# Reshaping a nanobody against adenosylcobinamide kinase

The target is adenosylcobinamide kinase from Bacillaceae: MHFVTGGAFNGKSAWVKAYYHMEAEAVGNWFSGYRGDALPEDLHSAAGVIVVLEGIEQWVKELLMEHDPKSAQDMWHAALEKWLQWERGQQGRVVCLIGSDITKGIVPASEEERELRDTAGRVFQDTAAVCERVDLIWYGIGQQLK

The starting nanobody, numbered sequentially along its chain, is: EVQLVESGGGVVQPGGSLRLSCAASGFTISKYFVYWYRQAAGIERELIASIASFGMKYYVDSVKGRFTISRDNSENTMYLQMNSLRAEDTGLYYCAKRQRGPGESFRAARRNKYWGQGTLVTVSS

A model of the two together, with the target as the first chain:
Amino acid sequence: MHFVTGGAFNGKSAWVKAYYHMEAEAVGNWFSGYRGDALPEDLHSAAGVIVVLEGIEQWVKELLMEHDPKSAQDMWHAALEKWLQWERGQQGRVVCLIGSDITKGIVPASEEERELRDTAGRVFQDTAAVCERVDLIWYGIGQQLK
Amino acid sequence: EVQLVESGGGVVQPGGSLRLSCAASGFTISKYFVYWYRQAAGIERELIASIASFGMKYYVDSVKGRFTISRDNSENTMYLQMNSLRAEDTGLYYCAKRQRGPGESFRAARRNKYWGQGTLVTVSS
């Protein structure tokens, strides 16, 4: 899998579109937590061989509204395993995960905001560990970290 | 008005299968987290499975690999497929939906739910 991260408004989605030669967010292979898109469970109904999952920090926030941090991380780990299985099931398949790094800056005052920050940080570490490729996007410029 | 109606409970032998249904009205099932809980006699309700508004699933360890949560958005219905049933799976099965208020904390959100009336599952020889 391919993980693309960086700060908000650093051009992560545009970079991914350019990298994979995608003209626009295509129906059935680009899913966004910011739009409230349903995350496909196993990607077998995906419309192509490249699937983009954007806004993973938004899905982490929604998990924490309903589950404790441990359960939320367990749910994320289970999803990563299913997406890996889909990717390995056919040559040329790629799952690309896009997340805004919310762990930088001042530690939030509220306990709930800190819980989100800490959980998203753990989710990003787990995601980066599973992915074969990691890119950091800074002002539209990609830096390959892995 | 939010309503949840469970069905599909019954008597089944160990190793058998059942499919529970939860018909939802008063909300769009795909827009919310929805849950299956189980209550055995003399025990508090236990969360056993959930499906997020965006499709991610949760299972308690005792049912992983045996139970599958799903939903049909066109029928506004959630399902629980229960396979390899055991005696300890006997109980009342409830579906639930989160009751959300403005400015509600994560802790309050986790405990406040709308409930169905339950459907009885009995696993016995």

All structures and effects on binding described here are computed predictions, not measurements.

## CDR2 and CDR3 at the target surface

The first variant has arginine in place of Phe54 and serine in place of Tyr58, both in CDR2. Phe54 rests against target Ala38, Trp59, Glu62 and Leu63, and Tyr58 against target His67, Ser71 and Met75. The pair is predicted to impair binding, so the starting design remains the template for further replacements. No reliable complex emerges, perhaps because two rings covering partly nonpolar surface are gone.

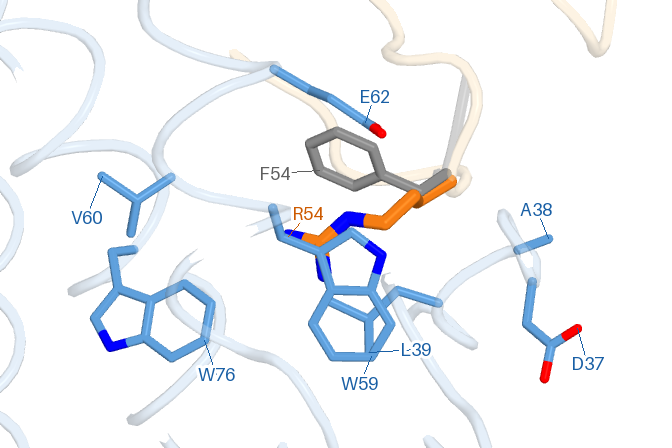
Arginine (orange) in place of Phe54 (gray), overlaid on the template's pose, with target residues including Ala38, Trp59 and Glu62 in blue. The close-ups each come from a single predicted structure, whose polar contacts are dashed; only those that persist from model to model count as bonds in the text.

In CDR3, the next variant puts methionine in place of Arg100 and asparagine in place of Arg110. Arg100 has no steady partner, whereas Arg110 hydrogen-bonds to the target backbone at Leu64 and His67 and forms a salt bridge with target Glu115. This variant underperforms in silico and cannot be placed confidently. Short, neutral asparagine probably cannot reproduce those bonds, though either replacement could be responsible.

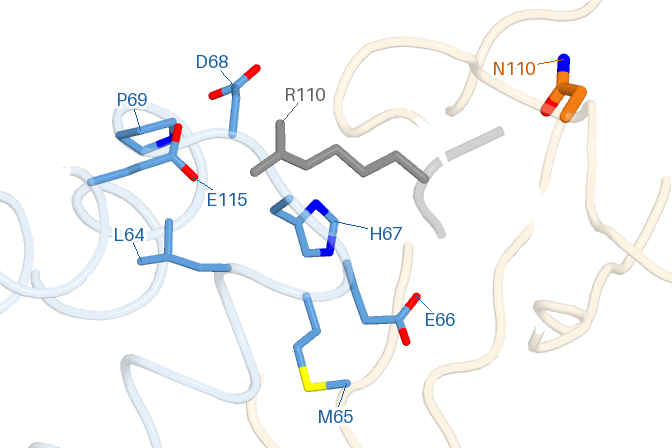
Asparagine in place of Arg110, overlaid on the template's pose near target Leu64, His67 and Glu115.

Threonine in place of Lys57 changes a CDR2 residue that pairs with target Glu41. It is expected to hurt. The binding mode becomes uncertain, plausibly because the acidic loop residue loses its positive partner.

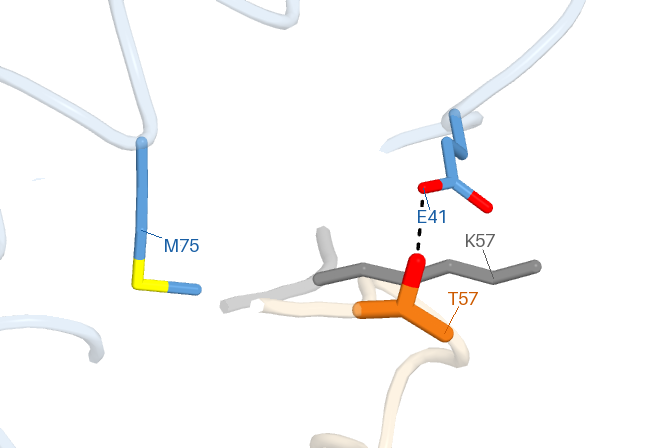
Threonine in place of Lys57, with target Glu41 and Met75.

Asparagine in place of Ser53 comes with histidine in place of Ser105. Ser53 only grazes target Ala38 and Glu62, and Ser105 target Glu112. The variant is predicted to bind more weakly. Its position is unresolved, and such faint contacts explain little, although larger side chains may not fit.

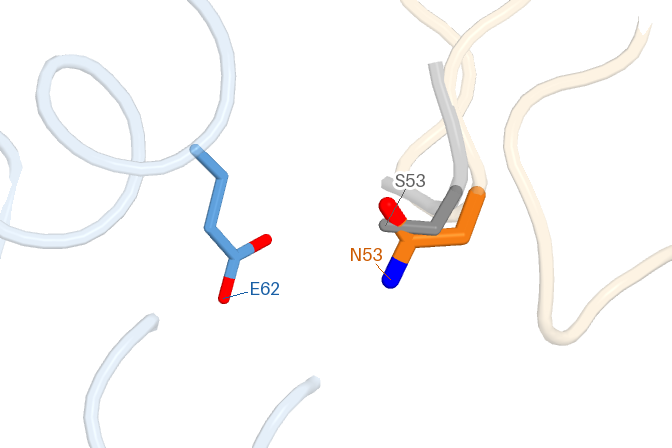
Asparagine in place of Ser53, beside target Glu62.

Next come valine in place of Ile51, which brushes target Glu41, and threonine in place of Phe54, whose ring meets the target patch around Trp59 and Leu63. Together they are predicted to impair binding. No dependable arrangement is found. Both variants lacking Phe54 fare poorly, suggesting that the ring matters, but neither isolates it.

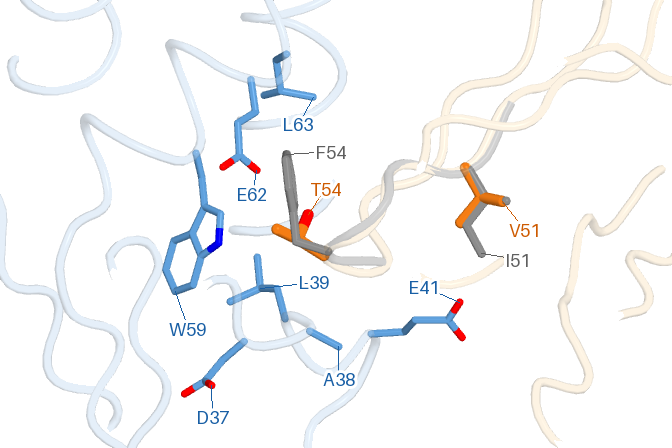
Threonine in place of Phe54 and valine in place of Ile51, overlaid on the template's pose near target Glu41, Trp59 and Leu63.

Leucine in place of Met56 alters a CDR2 side chain lying against target Leu63, Trp76 and Trp83. This variant is predicted to bind far more tightly and becomes the template. Leu56 touches target Ala79 instead, while in CDR3 Arg107 gains salt bridges to target Glu112 and Glu115. The shorter, branched residue may let the nanobody settle differently, so that part of the benefit arises far from the replacement.

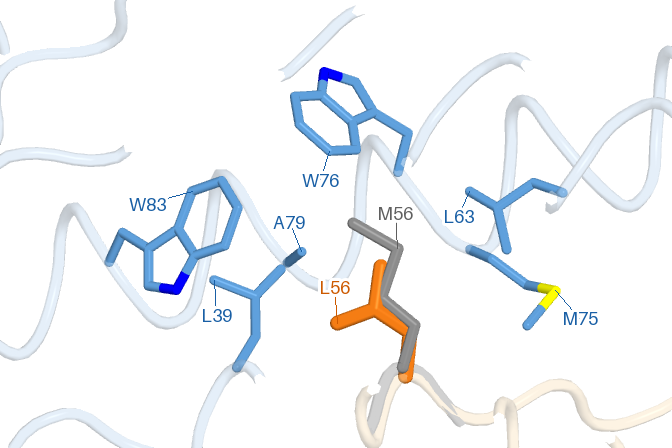
Leucine in place of Met56, among target Leu63, Trp76, Ala79 and Trp83.

With arginine in place of Ser53, a long, charged residue takes over a glancing contact with target Glu62. The variant underperforms badly in silico. No trustworthy complex results despite the opposite charges. As with asparagine here, the problem may be lack of room.

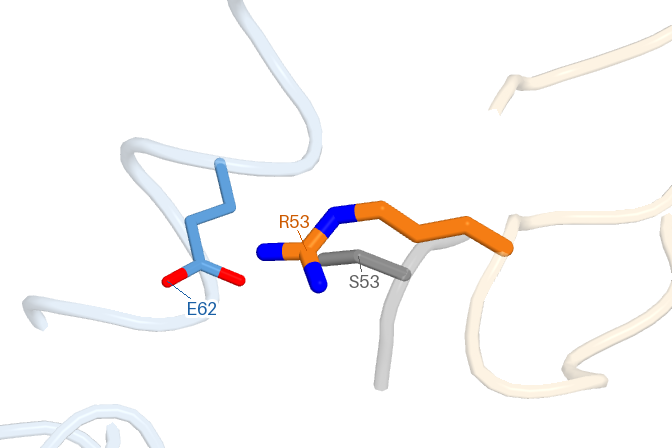
Arginine in place of Ser53, beside target Glu62.

## Around target Glu66 and Glu112

One variant combines histidine in place of Phe33, in CDR1, with leucine in place of Arg98, in CDR3. Phe33 covers target Glu62, Leu63, Glu66 and His67, while Arg98 bonds to target Glu66 and the backbone of target Met65. Binding is predicted to be much weaker. The geometry is uncertain, and either a more polar ring or the lost salt bridge could contribute.

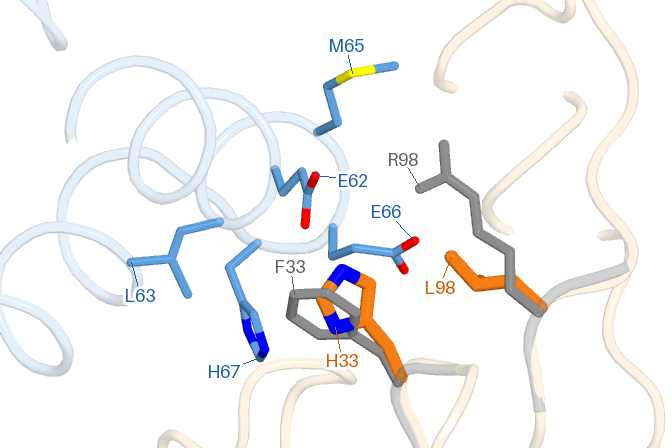
Histidine in place of Phe33 and leucine in place of Arg98, with target Glu62, Met65, Glu66 and His67.

Glycine in place of both Phe106 and Arg107 removes neighboring CDR3 side chains. Phe106 leans on target Met65 and Glu112, and Arg107 pairs with target Glu112 and Glu115. The change is expected to hurt greatly. Neither glycine holds a steady contact, the nanobody shifts, and its Phe33 leaves target Leu63 and His67. A bare, flexible loop probably anchors the whole interface less well.

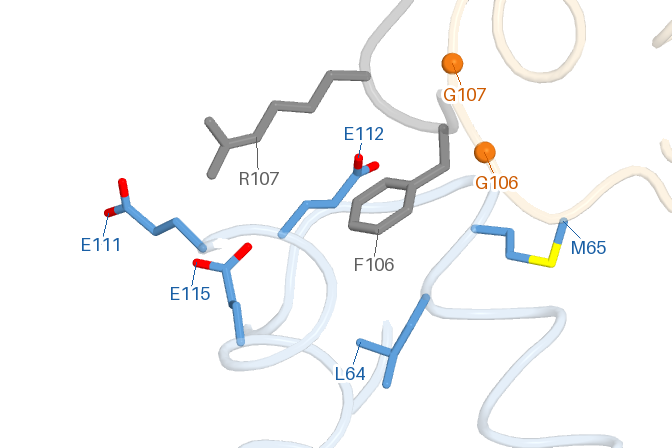
Glycine in place of Phe106 and Arg107, near target Met65, Glu112 and Glu115.

Serine in place of Phe33, the ring over target Leu63 and Glu66, accompanies isoleucine in place of Leu56, which touches target Ala79. The combination is predicted to impair binding severely. Ile56 reaches target Met75, Trp76, Ala79 and Trp83, but Ser33 scarcely meets target Glu66, and the nanobody's Arg107 loses its salt bridges. The missing ring is the likelier cause, though the two effects cannot be separated.

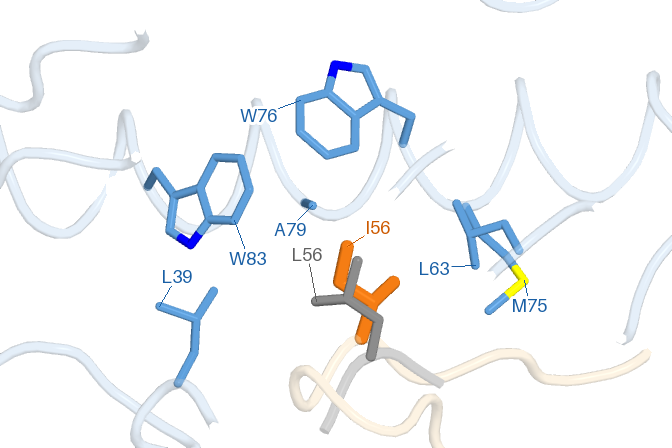
Isoleucine in place of Leu56, among target Met75, Trp76, Ala79 and Trp83.

Glycine in place of Arg107, the partner of target Glu112 and Glu115, now appears alone. It underperforms in silico, though less than the double glycine variant. Gly107 makes only a backbone hydrogen bond to target Glu112. A side chain here probably helps hold the loop, and the milder loss suggests that nanobody position 106 contributes too.

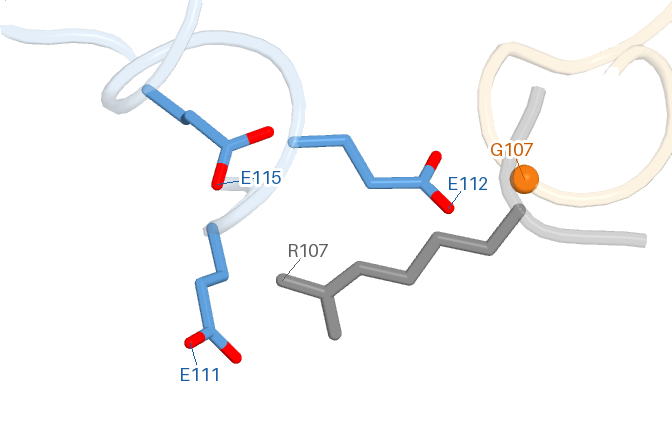
Glycine in place of Arg107, with target Glu111, Glu112 and Glu115.

Valine in place of Phe33 and isoleucine in place of Ser50 change residues that both meet target His67, the first by packing and the second by a hydrogen bond. The variant is predicted to bind far more weakly. It finds no convincing placement, possibly because valine covers less surface and isoleucine's side chain cannot hydrogen-bond.

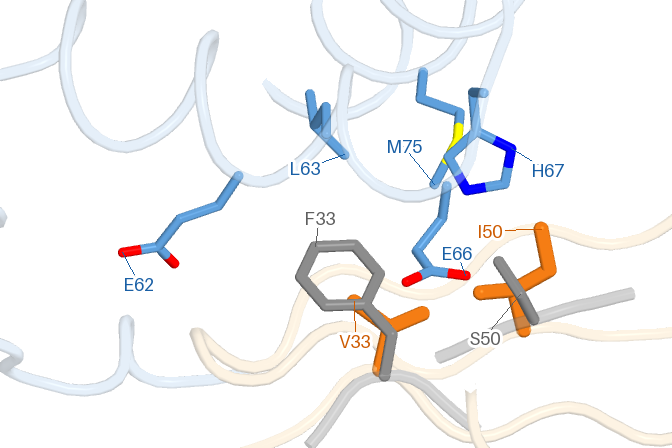
Valine in place of Phe33 and isoleucine in place of Ser50, near target Leu63, Glu66 and His67.

## The target's Ala79 helix and the CDR3 contacts

Proline in place of Leu56 is paired with serine in place of Arg107. Leu56 sits on target Ala79, and Arg107 bridges target Glu112 and Glu115. This variant outperforms the template in silico and succeeds it. Pro56 contacts target Met75 and Ala79, and Ser107 hydrogen-bonds to target Glu112. The nanobody shifts, bringing its Lys31 against target Ala38 and its framework Tyr37 into a hydrogen bond with target Glu66. The new seating may outweigh the lost salt bridges, but neither replacement can be credited alone.

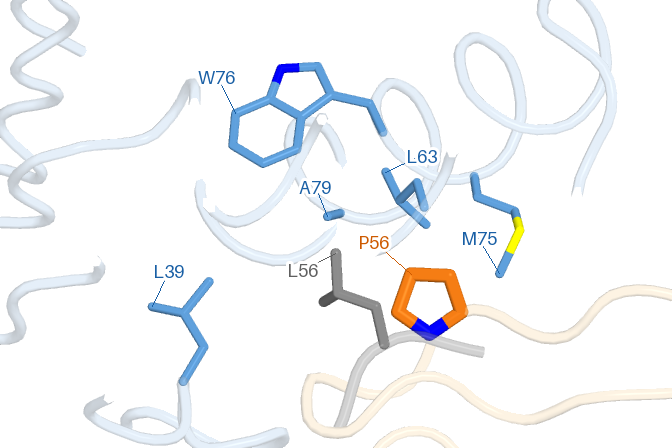
Proline in place of Leu56, with target Met75, Trp76 and Ala79.

Isoleucine in place of Pro56 comes with methionine in place of Phe106. Pro56 touches target Met75 and Ala79, while Phe106 now meets target Lys61, Leu64, Met65, Glu112 and Leu116. The pair is predicted to improve binding, and both enter the template. Ile56 adds target Ala78, Met106 keeps target Leu64 and Glu112, and the nanobody's Ser53 and Phe54 gain hydrogen bonds to target Leu39 and Lys82, respectively. A closer CDR2 fit may explain the gain, although flexible methionine could also contribute.

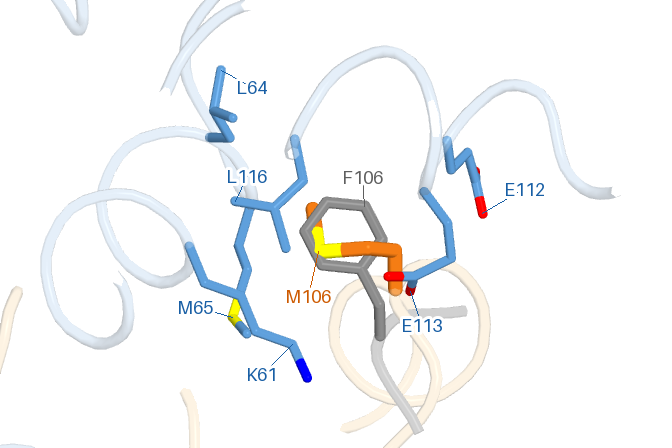
Methionine in place of Phe106, among target Lys61, Leu64, Met65 and Glu112.

Another variant has phenylalanine in place of Gly55, which skims target Glu41 and Lys82, and tryptophan in place of Ile56, which lies on target Met75, Ala78 and Ala79. These replacements are expected to hurt substantially. The complex is poorly defined, perhaps because adjacent large rings crowd the loop away from the helix.

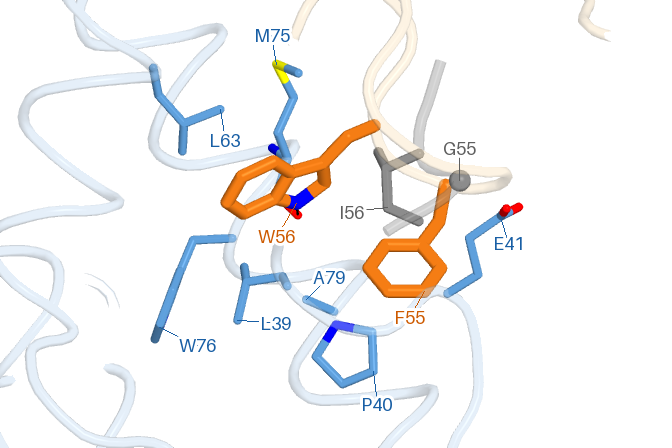
Tryptophan in place of Ile56 and phenylalanine in place of Gly55, near target Glu41, Met75 and Ala79.

Lysine in place of Ser107 joins asparagine in place of Arg110. Ser107 has a backbone hydrogen bond with target Glu112, while Arg110 bonds to the target backbone at Leu64 and Met65 and pairs with target Glu112 and Glu115. Much weaker binding is predicted, with no reliable geometry. Both variants carrying Asn110 underperform, suggesting that the arginine matters and that a nearby lysine cannot stand in for it.

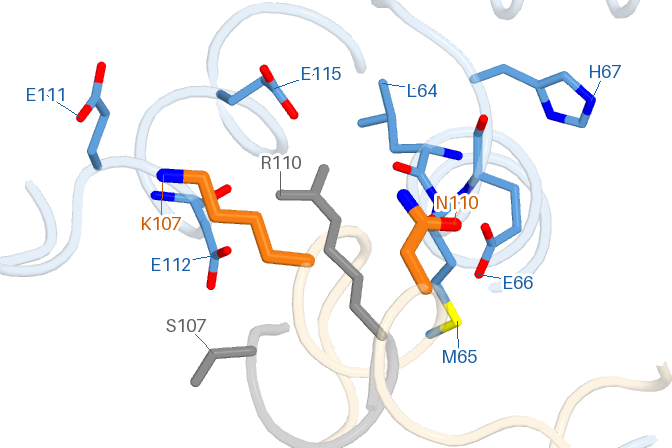
Asparagine in place of Arg110 and lysine in place of Ser107, overlaid on the template's pose near target Leu64, Met65, Glu112 and Glu115.

## The whole interface

The best design has isoleucine in place of Met56, methionine in place of Phe106 and serine in place of Arg107. Its interface is modelled with confidence, and it is predicted to bind far more tightly than the starting nanobody.

Its sequence is: EVQLVESGGGVVQPGGSLRLSCAASGFTISKYFVYWYRQAAGIERELIASIASFGIKYYVDSVKGRFTISRDNSENTMYLQMNSLRAEDTGLYYCAKRQRGPGESMSAARRNKYWGQGTLVTVSS

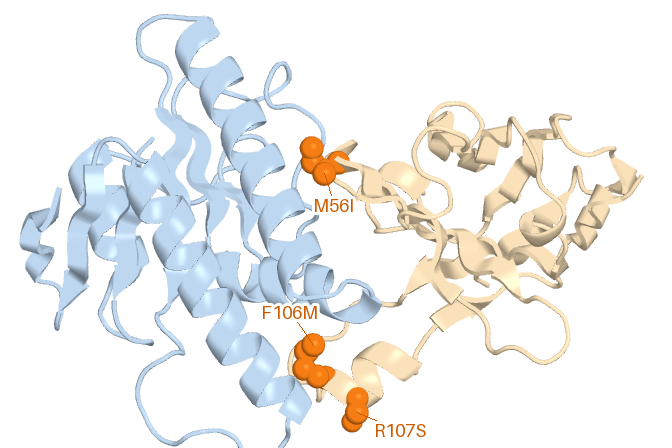
The final complex, with the target pale blue, the nanobody pale orange and side chains that differ from the start as orange spheres.

The predictions favor a binder that combines nonpolar packing with positive partners for the target's glutamates. Aromatic residues at nanobody positions 33, 54 and 58 cover the surface around target Leu39, Leu63, His67 and Met75. Arg110 links the target backbone to target Glu112 and Glu115, while the nanobody's Arg71, Arg100 and Lys113 pair with target Glu41, Glu62 and Glu66, respectively. Support for these residues comes from modelled contacts and combined replacements only.

Nanobody position 56 appears to suit a medium, branched hydrophobic residue facing target Ala79, and position 106 a substantial nonpolar one. Small, polar serine serves at 53 and, alongside the changes at 56, at 107. The predictions argue against bulk at 53, paired large rings at 55 and 56, glycine at 106 and 107, and removal of the aromatic rings at 33, 54 and 58 or the charges at 57, 98 and 110.